Engineer: A lone tryptophan sits among the strands of our site, on a filamentous hemagglutinin N-terminal domain-containing protein from Pseudomonadota.

The target: INQHTDKLITNWQDFSVAGGERVSFKQPDVKSVALNRVIGTNGSQIHGQIDANGKVFVVNPNGVVFGAGAQVNVGGLVASTKDISDKDFLAGTYRFSGTSGHSVENAGTITAAEGGSVALLG

The starting 75-residue minibinder: DDDIEFDVDKKKGEVTFRSGSFEMILTFDKDDDFEVDVLYQRVNDDGDLEAEVLIKRRDKDGNDYEVSFTLRVKR

How do they meet?

Analyst: Every structure and binding outcome here is computed, not measured. Binder strands 3 and 6 pair backbone to backbone with target strands, while binder M24, L26, V67 and F69 gather around that tryptophan, W12.

Engineer: The opening round is Y65->R, in strand 6, where the tyrosine has no steady target contact. Stronger binder or weaker?

Analyst: Stronger, by prediction, so it becomes the working design. The arginine has no steady partner either, leaving the gain unexplained.

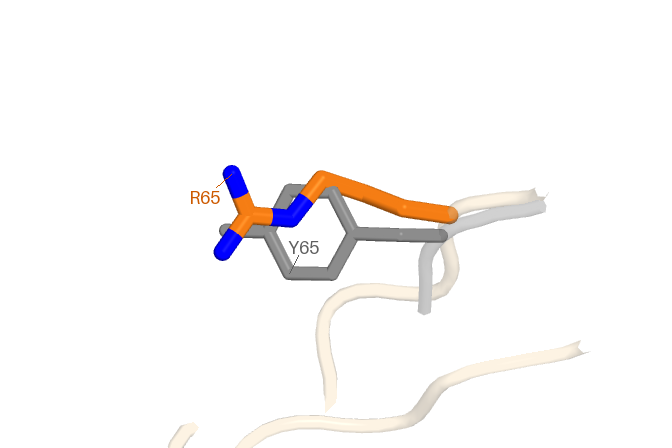
Y65->R, with no target residue close enough to draw; close-ups show old side chains gray, new ones orange and target residues blue. Throughout, dashed lines are the polar contacts of just the one model drawn; the text follows the consensus of the predictions, so the two can differ.

Engineer: Next come S21->A, F22->V, L26->F and F69->N. Loop residue S21 touches target P28, F22 spans target D6 to L8, Q27 and P28, L26 meets target W12 and V23, and F69 target T10 and W12. True or false: binding stays about equal?

Analyst: False; it is predicted to be far worse. A21 and F26 keep their partners, but V22 reaches only target P28 and N69 loses target T10. Shrinking two aromatic side chains plausibly costs packing, though neither swap is isolated.

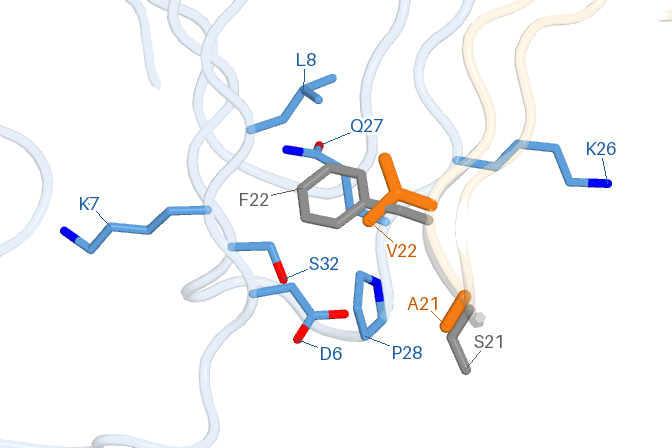
F22->V and S21->A, with target D6 to L8 and K26 to P28.

Engineer: Take G13->K, L71->M, R72->I and K74->P. G13 has no steady contact, and L71 rests on target L8 and T10. R72 pairs with target I9 and salt-bridges target D86, while K74 hydrogen-bonds to the backbones of target K7 and L90. Does stronger binding result?

Analyst: Yes, in the model, and all four carry forward. K13 finds no partner, M71 rests on target L8, and I72 keeps the backbone bond without the salt bridge. P74 lies against target K7 and L90. Isoleucine suits strands and proline may steady the loop, but the credit belongs to the group.

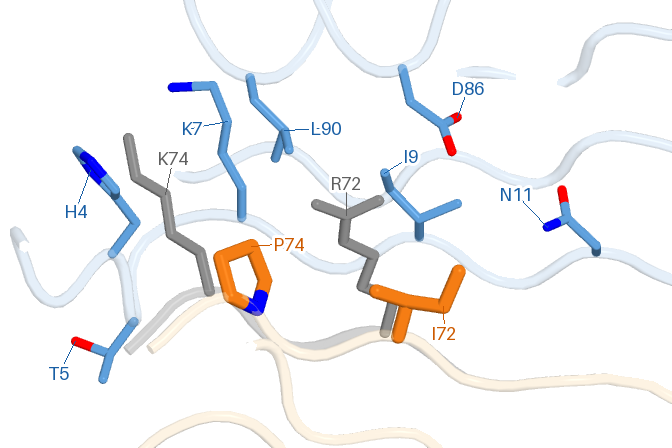
R72->I and K74->P, with target K7, I9, D86 and L90.

Engineer: Evaluate V67->I with I72->Q. V67 touches target W12, and I72 pairs with target I9.

Analyst: It probably matches the working design, which stays. Both contacts persist, and a salt bridge between binder R65 and target E21 brings no evident gain. Position 72 bonds through its backbone, which may explain its tolerance.

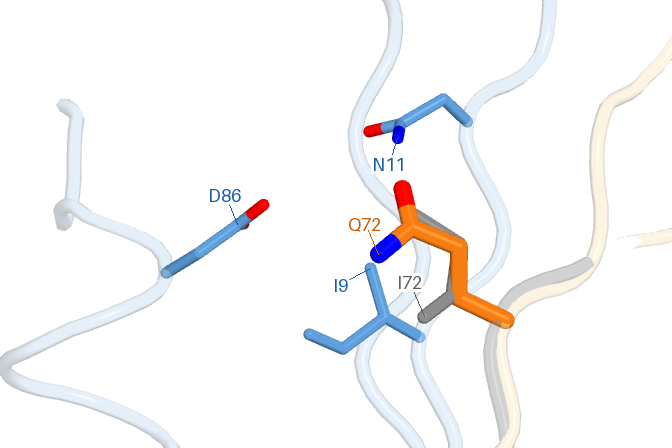
I72->Q, with target I9, N11 and D86.

Engineer: Tell me whether M71->S affects binding. The methionine lies against target L8.

Analyst: It seems to: predicted binding weakens. Serine hydrogen-bonds to target T10 but leaves L8, and binder I25 loses its packing against target S24. A small polar group apparently cannot replace hydrophobic bulk here, so M71 stays.

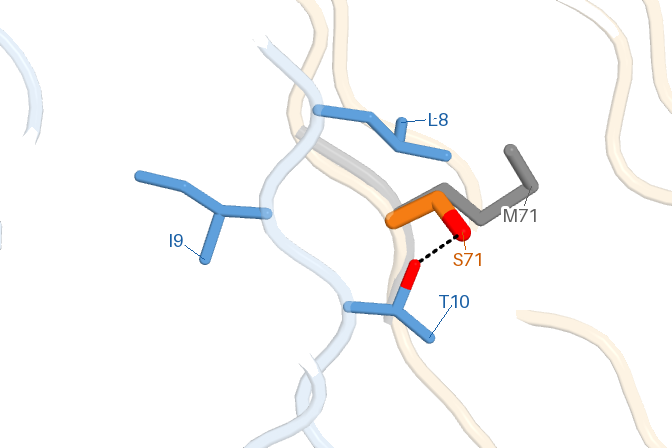
M71->S, with target L8, I9 and T10.

Engineer: Consider F22->I and E23->P in strand 3. F22 covers the patch around target L8 and P28, and E23 pairs with target K26. Stronger or weaker?

Analyst: Far weaker by prediction, with no reliable placement on the target. Proline lacks the amide hydrogen used in strand pairing, and isoleucine may fit the patch poorly. Either could be responsible.

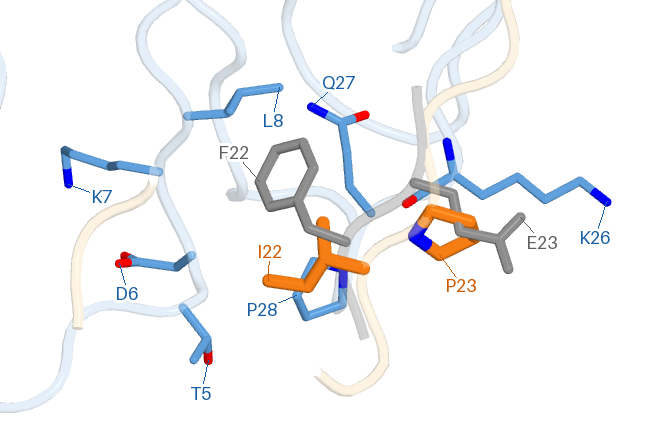
F22->I and E23->P laid onto the earlier design's pose, with target D6 to L8 and K26 to P28.

Engineer: K56->H changes a strand 5 residue with no steady target contact. I claim binding is about equal. True?

Analyst: True, as modelled. Histidine also stays clear of the target, and we keep K56.

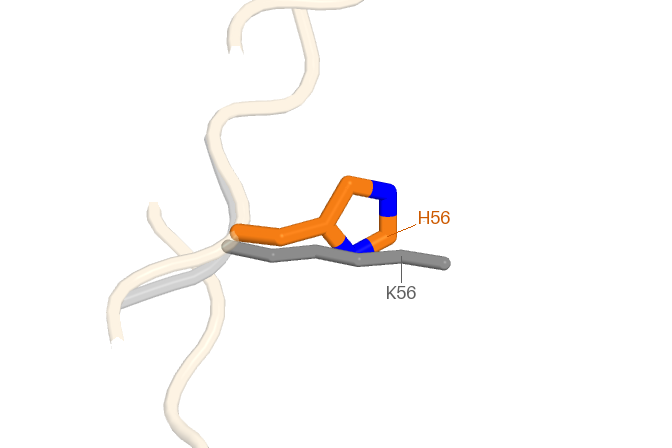
K56->H, with no target residue close enough to draw.

Engineer: Loop residue F28 only grazes target G20 and E21. Does F28->L strengthen binding?

Analyst: No; predicted binding matches the working design. Leucine brushes the same residues, so the ring seems to add little. Binder I25 loses its packing on target S24 here too, suggesting that loss alone costs little.

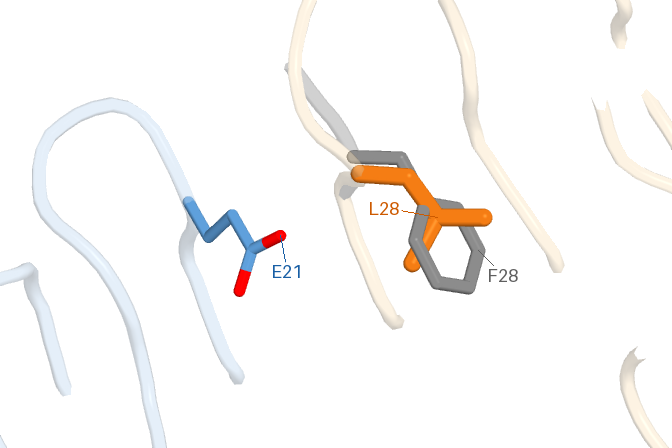
F28->L, with target E21.

Engineer: Evaluate F22->K, E23->H, F28->R and R75->I. F22 fills its patch by target L8, E23 pairs with target K26, F28 skims target G20 and E21, and R75 just reaches target N2.

Analyst: It probably underperforms by a wide margin, and the complex cannot be placed with confidence. Putting a charge into F22's partly hydrophobic patch, close to target lysines, is a plausible cause, but the other swaps may contribute.

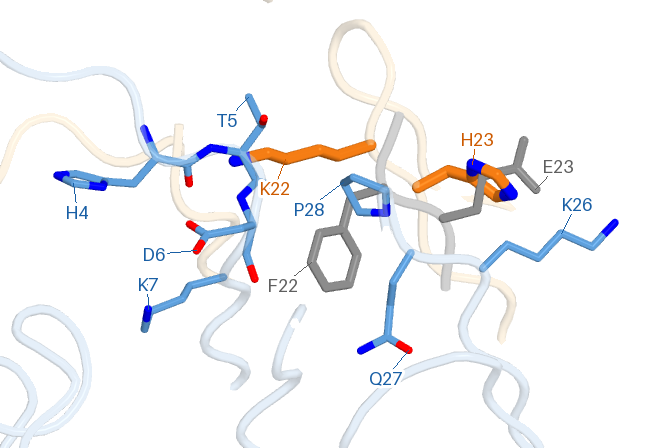
F22->K and E23->H laid onto the earlier design's pose, with target K7, K26, Q27 and P28.

Engineer: Does I72->V affect binding? The isoleucine pairs with target I9.

Analyst: It doesn't appear to in the prediction. Valine keeps the backbone bond, as glutamine does, so the side chain seems secondary. I72 remains.

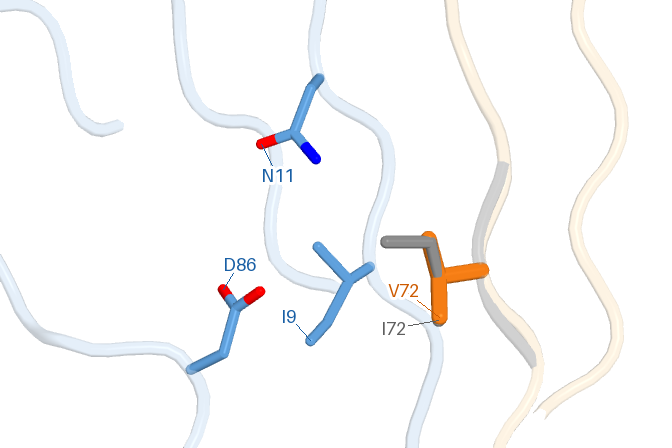
I72->V, with target I9, N11 and D86.

Engineer: P74 lies against target K7 and L90. Is P74->R stronger or weaker?

Analyst: Neither; it is expected to bind equivalently. Arginine keeps target L90, perhaps through its long aliphatic stem, and lets go of K7. Proline stays, though it looks dispensable.

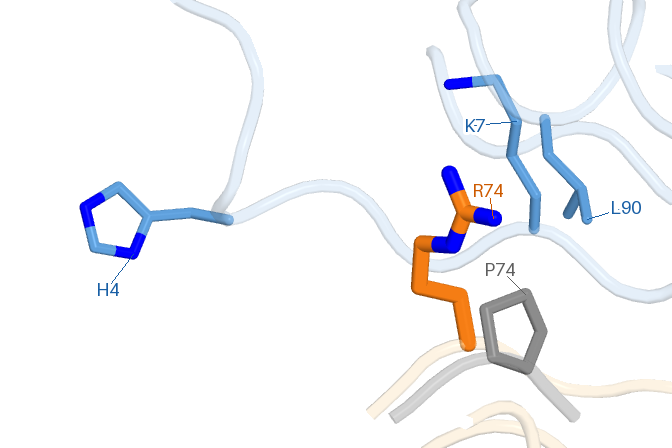
P74->R, with target H4, K7 and L90.

Engineer: Now D32->N and F69->Y. Loop residue D32 sits near the like charge of target E21, and F69 covers target T10 and W12. True or false: about equal?

Analyst: False; computed binding is worse. N32 removes the charge clash and hardly meets target E21, while Y69 keeps both partners. The contacts don't explain the loss. The added hydroxyl may sit badly beside the tryptophan, but it is not tested alone.

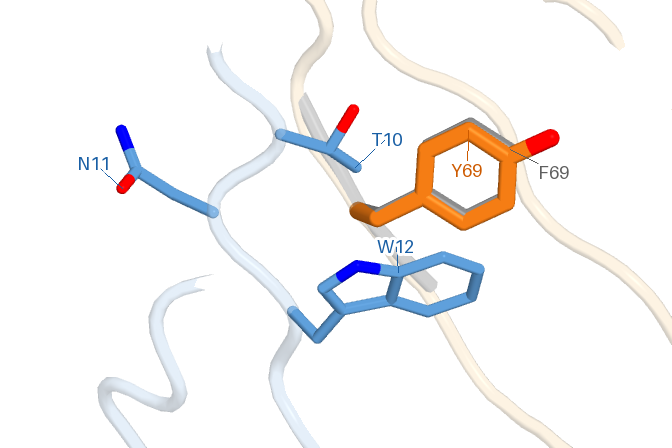
F69->Y, with target T10, N11 and W12.

Engineer: Take S21->V, T27->E, R57->H and P74->L. S21 touches target P28, T27 pairs with target R22, R57 salt-bridges target E21, and P74 meets target K7 and L90. Does binding strengthen?

Analyst: No, it is predicted to weaken sharply, with no dependable binding arrangement. Histidine probably gives up the salt bridge, glutamate replaces a strand-favoring threonine, and valine may crowd the loop. Their shares can't be separated.

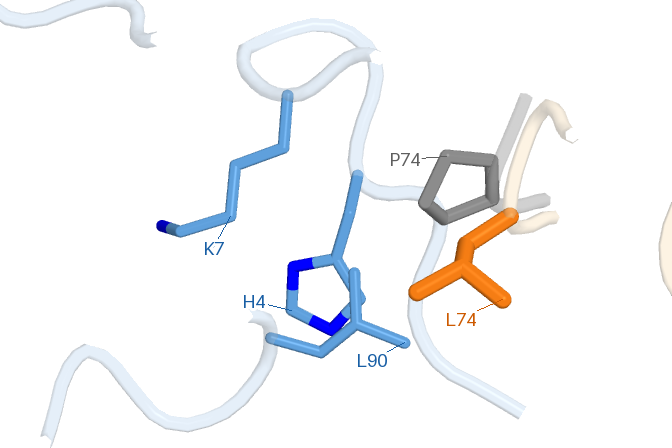
P74->L laid onto the earlier design's pose, with target H4, K7 and L90.

Engineer: Evaluate S21->G with R57->K. Again, S21 touches target P28 and R57 salt-bridges target E21.

Analyst: It probably outperforms the working design and takes its place. K57 keeps the salt bridge, and G21 lightly brushes target K26 to P28. Glycine's flexibility may help neighboring binder F22 settle, though the lysine could equally be responsible.

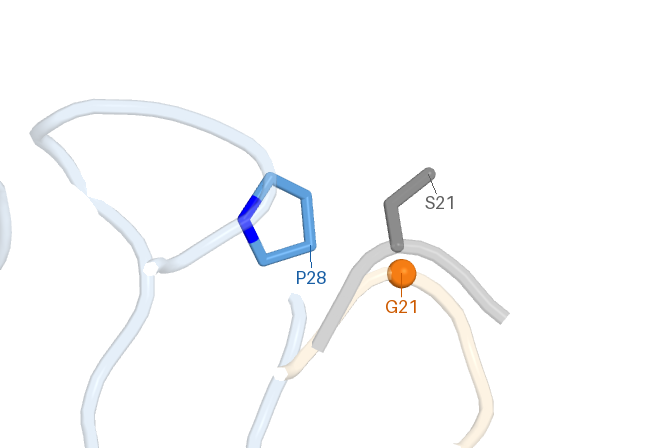
S21->G, with target P28.

Engineer: Tell me whether F22->L, D29->S, D32->Q and S68->E affect binding. F22 spans target D6 to L8, Q27, P28, S32 and V33. D29 skims target G19 to E21, D32 sits near target E21, and S68 pairs with target Q13.

Analyst: They don't appear to, as modelled, and none is kept. L22 holds only target L8 and Q27, S29 settles against target G20, Q32 hydrogen-bonds to target E21, and E68 keeps the pairing. Leucine may suffice at 22, or the loop's new contacts may offset a loss.

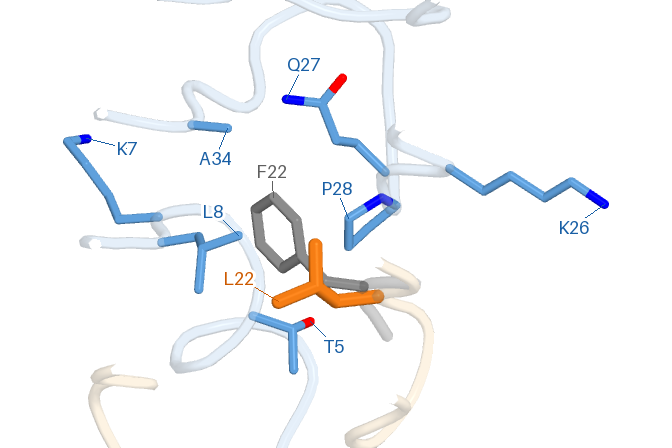
F22->L, with target K7, L8, Q27 and P28.

Engineer: R75, at the binder's tail, now has no steady target contact. Is R75->N stronger or weaker?

Analyst: Neither; predicted binding is equivalent. Asparagine finds no partner either, so R75 stays.

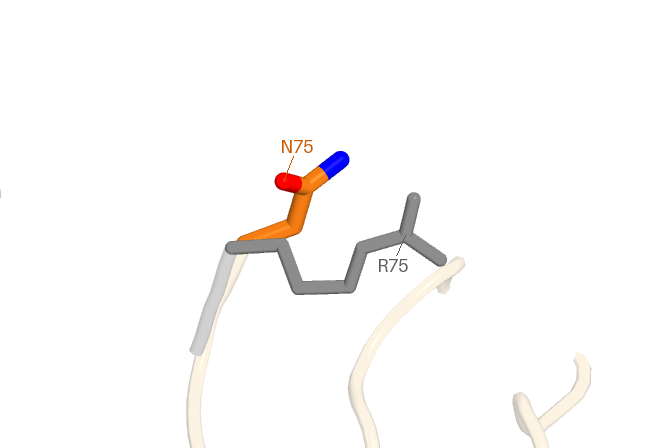
R75->N, with no target residue close enough to draw.

Engineer: Which design comes out best overall?

Analyst: The one carrying G13->K, S21->G, R57->K, Y65->R, L71->M, R72->I and K74->P. It is predicted to bind far better than the start, with a confidently modelled interface.

Its sequence: DDDIEFDVDKKKKEVTFRSGGFEMILTFDKDDDFEVDVLYQRVNDDGDLEAEVLIKKRDKDGNDREVSFTMIVPR

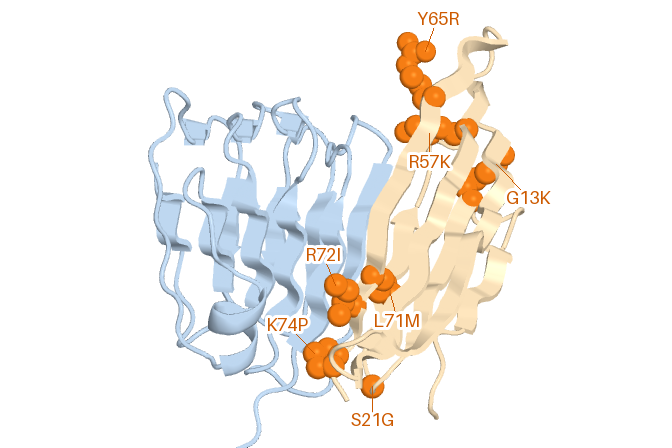
The whole final complex, target pale blue and binder pale orange, with side chains that differ from the start as orange spheres.

Engineer: So what does this target want from a binder?

Analyst: The predictions favor two paired strands: binder 23, 25 and 27 against target K26, S24 and R22, and binder 68, 70 and 72 against target Q13, N11 and I9. Hydrophobic side chains at binder 24, 26, 67 and 69 surround target W12, with phenylalanine best supported at 69. Target L8 suits a sizeable hydrophobe at binder 71, such as methionine, and phenylalanine at 22, or possibly leucine. Glycine at binder 21 is favored together with lysine at 57, facing target E21. Binder 28, 56, 72, 74 and 75 tolerate some variation.

The predictions disfavor serine at binder 71. On the less certain evidence of combined swaps, also avoid valine, isoleucine or lysine at 22, proline at 23, polar groups at 69 and loss of the positive charge at 57.